Side-chain substitutions in a minibinder against a sigma 54 DNA-binding domain protein

The target is a bacterial RNA polymerase sigma factor 54 DNA-binding domain-containing protein.

Target sequence: MVNKDGDEISTIEIKKTLKLIIESEDKAKPLSDIELSENLSNKGYKVARRTVSKYREQLDIPVARLRKELQ

Starting minibinder: MDIKKVANEAYRENPRLATRVFRAYRRSGGGPVSEGHSPPVRAFRRAVRRTLRRRGLSERQIEEVLRELMEHIRYMAQ

Computed backbone of the complex, before any changes:
Amino acid sequence: MVNKDGDEISTIEIKKTLKLIIESEDKAKPLSDIELSENLSNKGYKVARRTVSKYREQLDIPVARLRKELQ
Amino acid sequence: MDIKKVANEAYRENPRLATRVFRAYRRSGGGPVSEGHSPPVRAFRRAVRRTLRRRGLSERQIEEVLRELMEHIRYMAQ
């Protein structure tokens, strides 16, 4: 993996944005990793679903099904 | 007291343990209802009890919240 200042700053910014998206999601219908990837793309971050899954796990955030709350 | 709101808050505070419980239930189909629970289920219940005691809930209220929360995770694991 290439370790560049730009890549590190971009990763930190993407993780922060991902966390904010998840924090504001509708917990009755949490966003899948593909939907999170689409959300990030709409904000200018071209991030593959697999990378979203990796970042989510690093942030200790569970998959969509496990973020669904009691009604 | 809003049992579901309290359960959701406790769930959010314990994401790693909740995931382990989910995986344990998915593998076993939910496990026993009795106190013979698996290690991840026991650890999660202990963490939730600790949290709820700090909030001043009675033991009866804690068991009501735990029942709702464990059923929710069990349902998700099906």
């Amino acid at each position: 993996m290439v370790n560049k200042d730009g890549d590190e700053i971009s990763t930190i910014e993407i993780k922060k944005t991902l966390k904010l998206i998840i924090e504001s999601e509708d917990k009755a219908k949490p966003l899948s990793d593909i939907e999170l990837s689409e959300n990030l793309s709409n904000k200018g971050y071209k991030v593959a679903r697999r990378t979203v899954s990796k970042y989510r796990e690093q942030l200790d955030i569970p998959v969509a099904r496990l973020r669904k709350e009691l009604q | 007291m809003d049992i579901k709101k309290v359960a959701n808050e406790a769930y959010r505070e314990n994401p790693r343990l909740a995931t382990r419980v989910f995986r344990a239930y998915r593998r076993s189909g939910g496990g026993p209802v009795s106190e013979g629970h698996s290690p991840p289920v026991r650890a999660f219940r202990r963490a939730v009890r600790r949290t709820l005691r700090r909030r001043g809930l009675s033991e009866r209220q804690i068991e009501e919240v735990l029942r709702e929360l464990m059923e929710h995770i069990r349902y998700m694991a099906q």

Every structure and every verdict on binding here comes from prediction rather than measurement.

What does F22Y/M76N do to the starting design? The binder's Phe22, in helix 1, and Met76, in helix 3, both rest against the target's Leu66. The prediction is essentially unchanged, so the start remains the incumbent, the design to beat. Tyr22 keeps the Leu66 contact, while Asn76 gives it up and hydrogen-bonds to target Arg65, perhaps an even trade of nonpolar contact for polar.

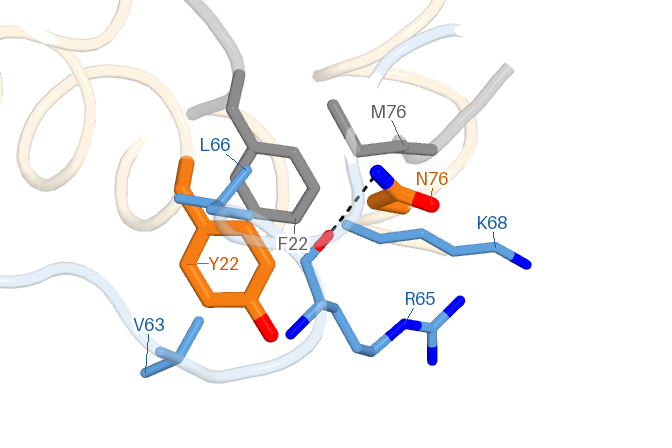
F22Y/M76N near target Val63, Arg65, Leu66 and Lys68, with old side chains in gray, new ones in orange and target residues in blue. The close-ups each come from a single predicted structure, whose polar contacts are dashed; the description keeps to bonds found in a majority of the models.

What about F22Y alone, which adds a hydroxyl to the ring lying against target Leu66? This variant also finishes level with the start and is set aside. Tyrosine meets Leu66 as phenylalanine does, suggesting that the ring matters more than the hydroxyl.

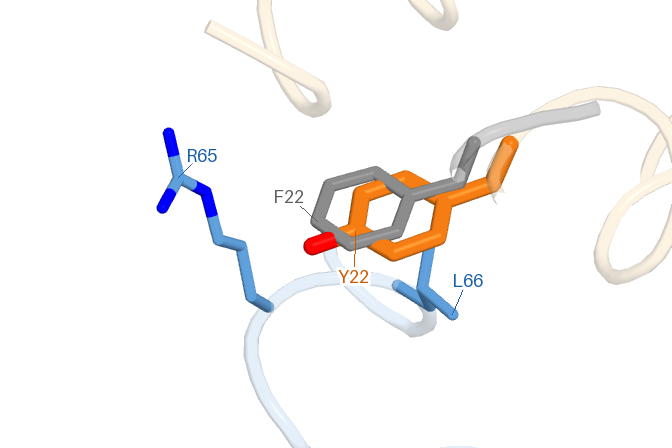
F22Y beside target Arg65 and Leu66.

How does F22Y/E68L fare? It pairs the same change beside target Leu66 with one at the binder's Glu68, which grazes target Leu70 from helix 3. The modelled interface improves, and both substitutions are carried forward. Leu68 still only brushes Leu70, but a like-charge encounter between binder Arg26 and target Arg65 disappears. Since F22Y alone is neutral, E68L probably makes the difference. Removing a charge near a hydrophobic residue may help, though so faint a contact explains little.

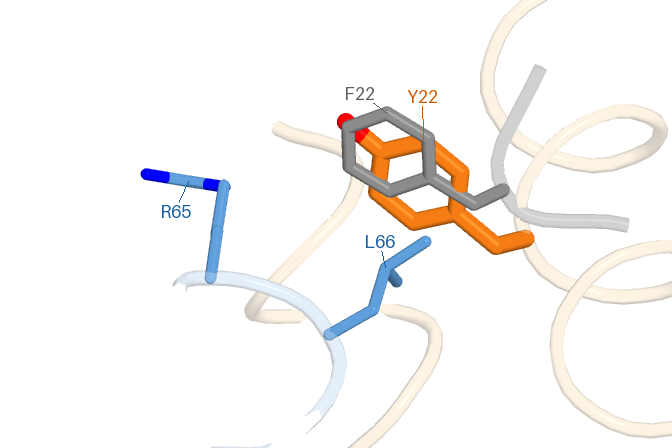
The F22Y half of F22Y/E68L, with target Arg65 and Leu66.

Does K4R change anything? In the new incumbent, Lys4 of helix 1 lies against the target's last residue, Gln71, and hydrogen-bonds to its backbone. The predicted effect is negligible, and lysine stays. Arg4 only skims target Leu70 and Gln71, so the lost hydrogen bond seems to be worth little.

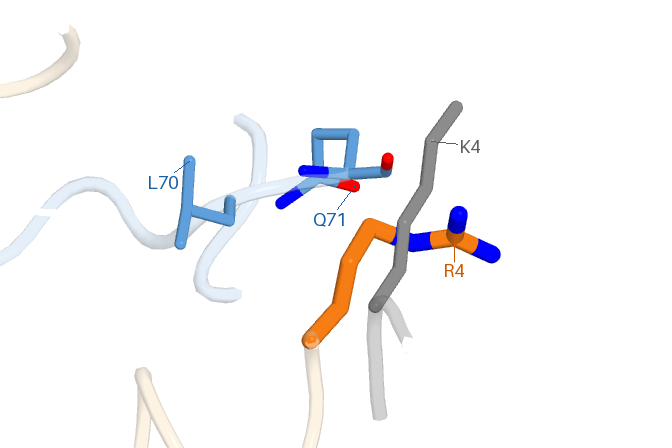
K4R next to target Leu70 and Gln71.

What happens with A7Q, at a helix 1 alanine in marginal contact with target Leu70? It is predicted to destabilize the complex severely. The binder can no longer be placed reliably on the target, so there are no new contacts to read. One possibility is that glutamine crowds the space Leu70 needs.

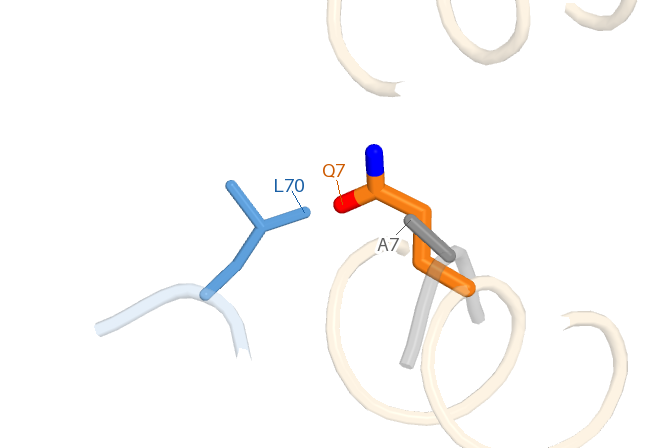
A7Q near target Leu70, with the variant overlaid on the incumbent's pose.

And H72Y? The binder's His72, in helix 3, hydrogen-bonds to the backbone of target Lys68 and sits against Glu69 and Leu70. The variant comes out far behind in the prediction. No dependable bound arrangement emerges, but the longer tyrosine ring may not fit so close to the target's backbone.

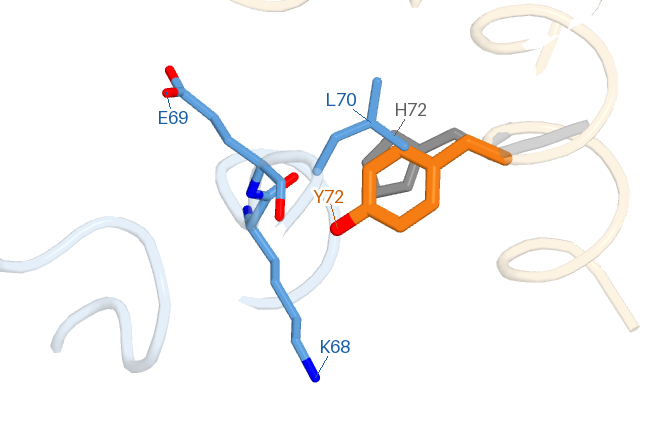
H72Y overlaid on the incumbent's pose, with target Lys68, Glu69 and Leu70.

What comes of L69K/M76Q, both in helix 3? The binder's Leu69 lightly touches target Leu70, while Met76 contacts target Leu66 and makes a backbone hydrogen bond to Arg65. The predicted effect is strongly negative. Again the binding geometry is uncertain, and the blame cannot be divided. A polar asparagine is tolerated at position 76, which casts some suspicion on the new charge near Leu70.

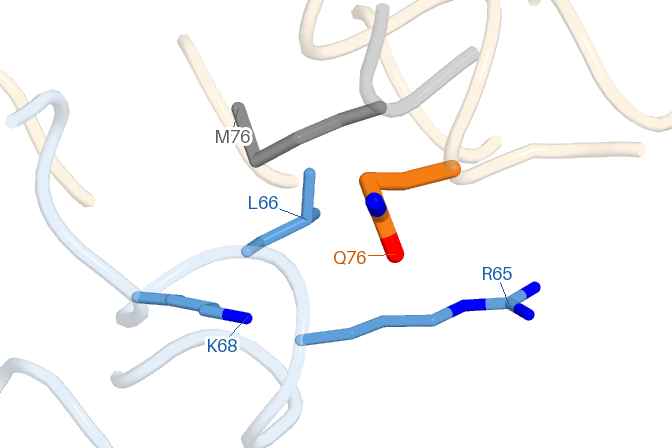
The M76Q half of L69K/M76Q, with target Arg65, Leu66 and Lys68.

How does the complex respond to P15W? Pro15, in the binder's helix 1, has no consistent contact with the target. The variant is a far better predicted binder and becomes the incumbent. Trp15 reaches target Ile61, Pro62 and Arg67, although binder Arg16 loses its salt bridge to target Asp60. The broad indole probably more than repays that loss by covering unused surface, and replacing proline may also steady the helix.

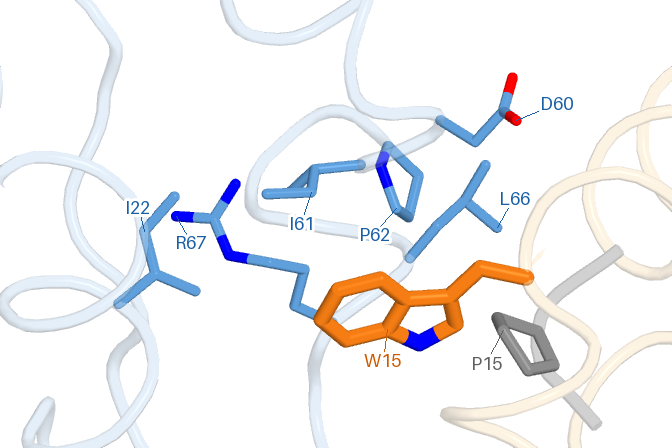
P15W among target Ile22, Asp60, Ile61, Pro62, Leu66 and Arg67.

What of T19D, one helical turn along, where the binder's threonine leans on target Leu66? The modelled interface deteriorates, so Thr19 stays. Asp19 touches both Pro62 and Leu66 of the target, and binder Lys4 picks up target Leu70. The added contact is probably outweighed by the cost of pulling a carboxylate out of water and setting it against nonpolar side chains.

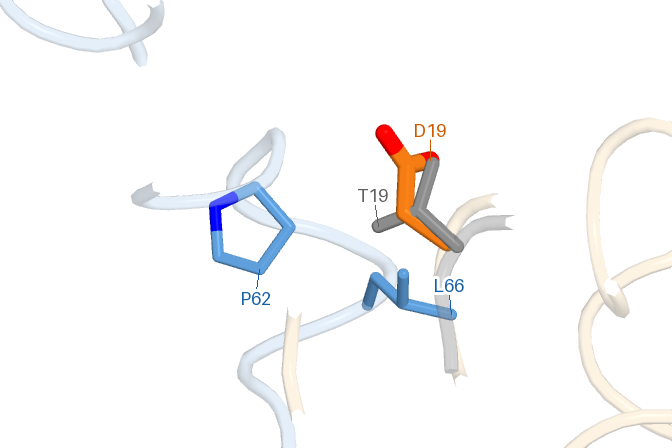
T19D with target Pro62 and Leu66.

What does Y22R do in place of the binder's ring against target Leu66? It comes out well behind the incumbent in the prediction. Arg22 still meets Leu66, and binder Arg16 regains its salt bridge to target Asp60, but binder Thr19 loses hold of Leu66. A flexible, charged chain seems to cover this leucine less well than a ring.

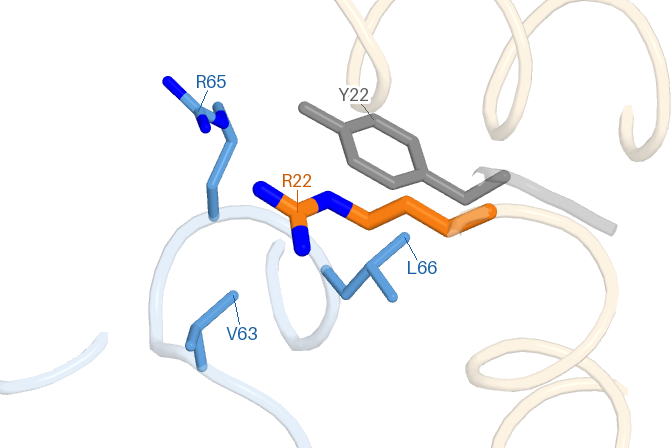
Y22R near target Val63, Arg65 and Leu66.

How does the same exchange play out as Y11R? Tyr11, also in helix 1, both presses against target Leu66 and hydrogen-bonds to its backbone. The result is a much poorer predicted binder. Arg11 bonds to the backbones of target Leu66 and Lys68, and the salt bridge to target Asp60 returns, yet neither Arg11 nor binder Thr19 holds a packing contact with Leu66. Polar gains apparently do not make up for uncovering that side chain.

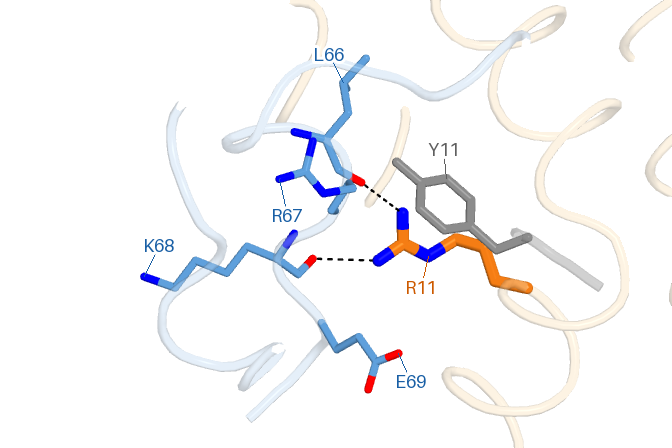
Y11R alongside target Leu66, Arg67, Lys68 and Glu69.

What if the tyrosine on the other side of Thr19, also touching target Leu66, becomes lysine in Y22K? The modelled interface deteriorates sharply. Lys22 keeps that contact and adds a hydrogen bond to the Leu66 backbone, but binder Thr19 again disengages, and binder Arg26 moves close to the like-charged target Arg65. Together with Y22R, this suggests that a positive chain is ill suited to a leucine flanked by two target arginines.

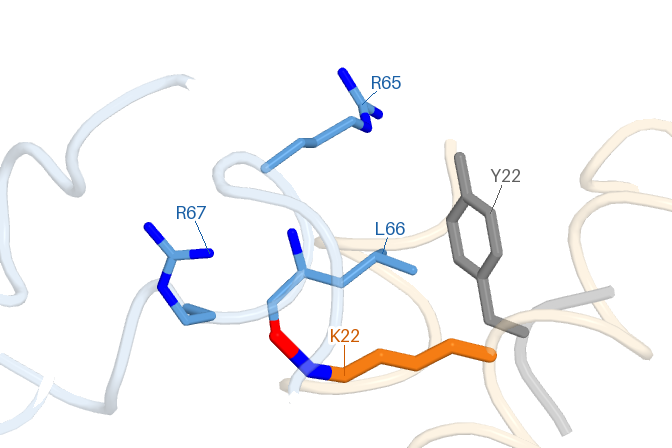
Y22K beside target Arg65, Leu66 and Arg67.

Where does K4R/H72M land? In the incumbent, Lys4 touches target Gln71, and His72 contacts target Leu70 while bonding to the Lys68 backbone. The prediction is about even, and neither substitution is kept. Met72 lacks the hydrogen bond but lies against target Glu69 and Leu70, while Arg4 meets Leu70 and Gln71. The binder's Leu68 and Leu69 also close in on Leu70, and its Met76 reaches target Lys68. Extra packing may offset the missing bond, with flexible methionine fitting where rigid tyrosine seemingly cannot.

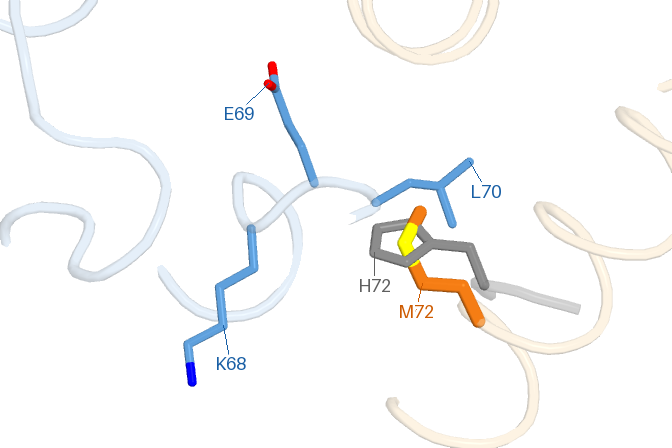
The H72M half of K4R/H72M, with target Lys68, Glu69 and Leu70.

What follows from W15Y/M76A? The binder's Trp15 covers target Ile61, Pro62 and Arg67, and its Met76 touches target Leu66 and bonds through its backbone to Arg65. The pair is predicted to destabilize the complex greatly. Tyr15 retains Pro62 and Arg67 but misses Ile61, and binder Thr19 slips off Leu66. Ala76 keeps both of methionine's interactions, and gains elsewhere include the salt bridge to target Asp60. The smaller ring is a plausible cause, though neither substitution is tested alone.

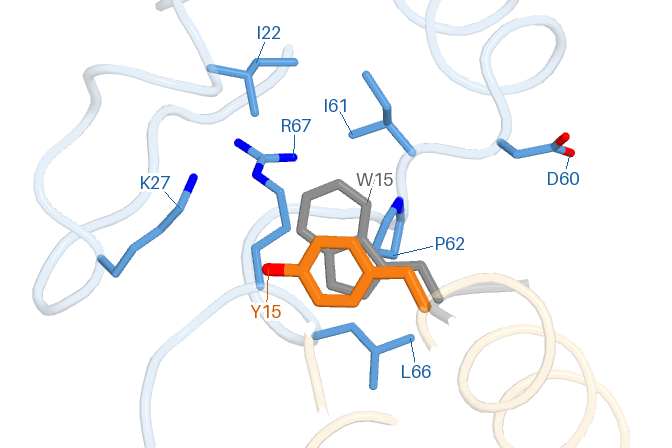
The W15Y half of W15Y/M76A, with target residues including Ile61, Pro62 and Arg67.

How about N8K/Y22S? Asn8, in the binder's helix 1, nestles against target Glu69 and Leu70 and bonds to the Leu70 backbone, while Tyr22 contacts target Leu66. The predicted effect is large and negative. Lys8 lies by target Leu70 and Gln71 without that bond, and Ser22 scarcely reaches Leu66. The binder's Tyr11 and Thr19 lose their packing against Leu66 too, and Trp15 swaps target Pro62 for Ile22. The whole helix appears to shift, and either substitution could be responsible.

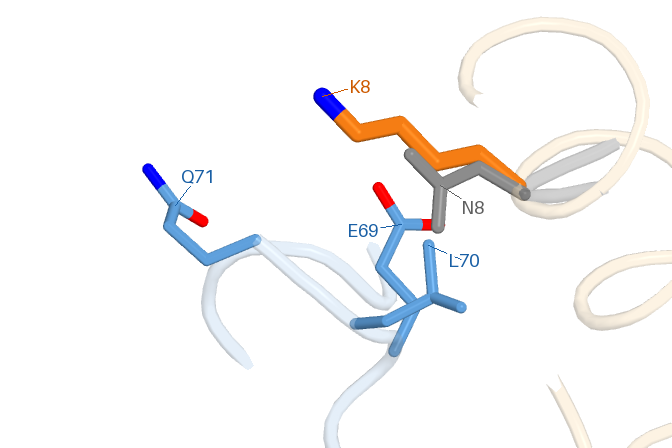
N8K near target Glu69, Leu70 and Gln71, with the incumbent overlaid on the variant's pose.

What does M76L bring, given methionine's contact with target Leu66 and backbone bond to Arg65? It is predicted to stabilize the complex and passes into the incumbent. Leu76 preserves both interactions, and binder Arg12 settles against target Glu69. Leucine may fill the space with less flexibility to lose on binding, though such similar contacts leave the reason open.

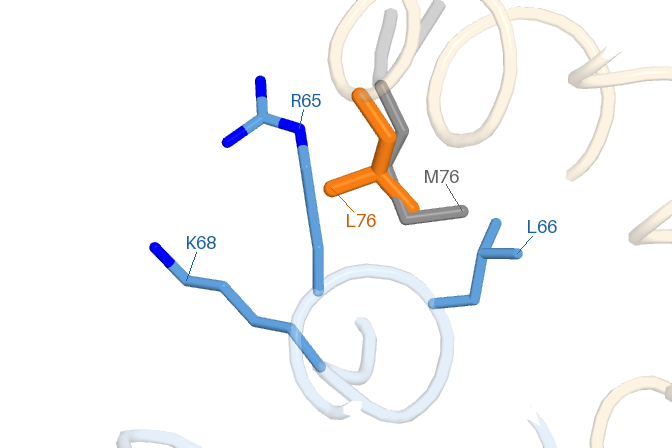
M76L with target Arg65, Leu66 and Lys68.

How does Y11R/L76A compare? Both binder residues touch target Leu66, with Tyr11 bonding to its backbone and Leu76 to target Arg65. This variant comes out behind in the prediction. Arg11 again bonds to the backbones of target Leu66 and Lys68, and Ala76 stays with Arg65, but binder positions 11, 19 and 76 all stop covering Leu66. Binder Arg12 also loses its salt bridge to target Glu69. As with Y11R alone, exposing the leucine is a likely cost.

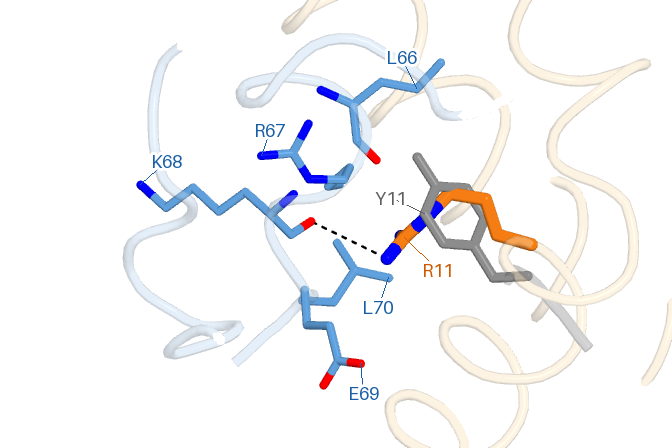
The Y11R half of Y11R/L76A, along target Leu66 to Leu70.

What is the effect of N8R/R12L? The binder's Asn8 holds target Glu69 and Leu70, and Arg12, one turn along helix 1, forms the salt bridge with Glu69. The variant is a far poorer predicted binder. Arg8 bonds to the backbones of target Arg67 and Lys68 but sits near the positive target Lys27, while Leu12 only skims target Pro62 and Leu66. Binder Trp15 moves from Arg67 toward target Asp60. Charge repulsion and the missing salt bridge could both contribute, and their shares cannot be separated.

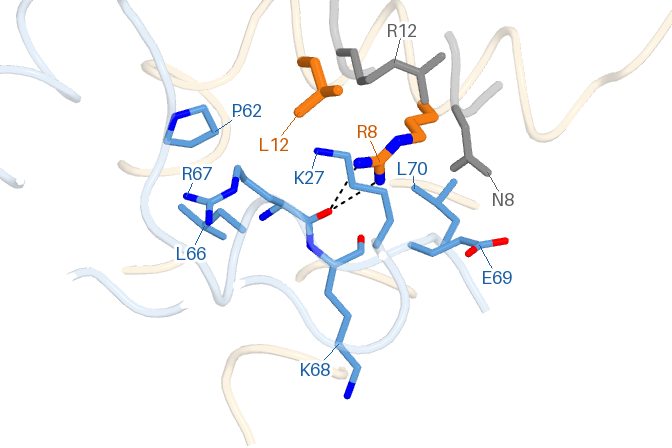
N8R/R12L with target Lys27, Pro62 and the stretch from Leu66 to Leu70.

The best design overall carries P15W/F22Y/E68L/M76L. It comes out far ahead of the start in the prediction, with a confidently modelled interface.

Final minibinder: MDIKKVANEAYRENWRLATRVYRAYRRSGGGPVSEGHSPPVRAFRRAVRRTLRRRGLSERQIEEVLRLLMEHIRYLAQ

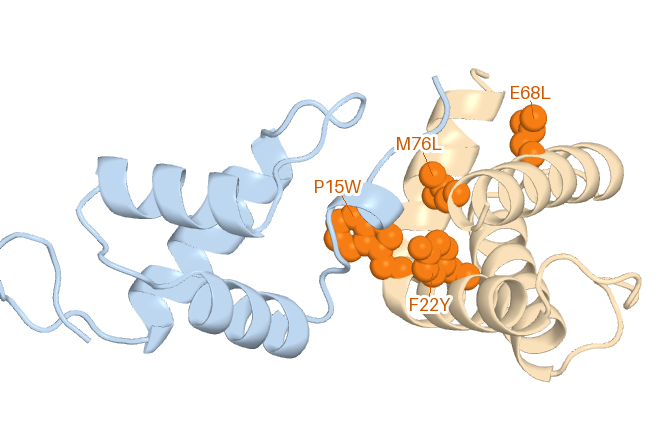
The final complex, with the target in pale blue, the binder in pale orange and side chains that differ from the start as orange spheres.

Against this target, the predictions favor a binder that covers two leucines. Target Leu66 is best surrounded by uncharged binder side chains: tyrosine at 11, threonine at 19, phenylalanine or tyrosine at 22 and leucine at 76. Target Leu70 is met by the binder's Asn8, Leu68 and His72, with methionine at 72 and arginine at 4 tolerated. The largest predicted gain comes from tryptophan at binder position 15, spanning target Ile61, Pro62 and Arg67. Around this packing, the favored design keeps hydrogen bonds from Asn8, Tyr11 and His72 to the target's backbone, and a salt bridge from Arg12 to target Glu69.

The predictions disfavor charged residues at binder positions 11, 19 and 22, and the added bulk of glutamine at 7 or tyrosine at 72. They also argue against uncovering target Leu66 across several positions in exchange for an extra hydrogen bond or salt bridge.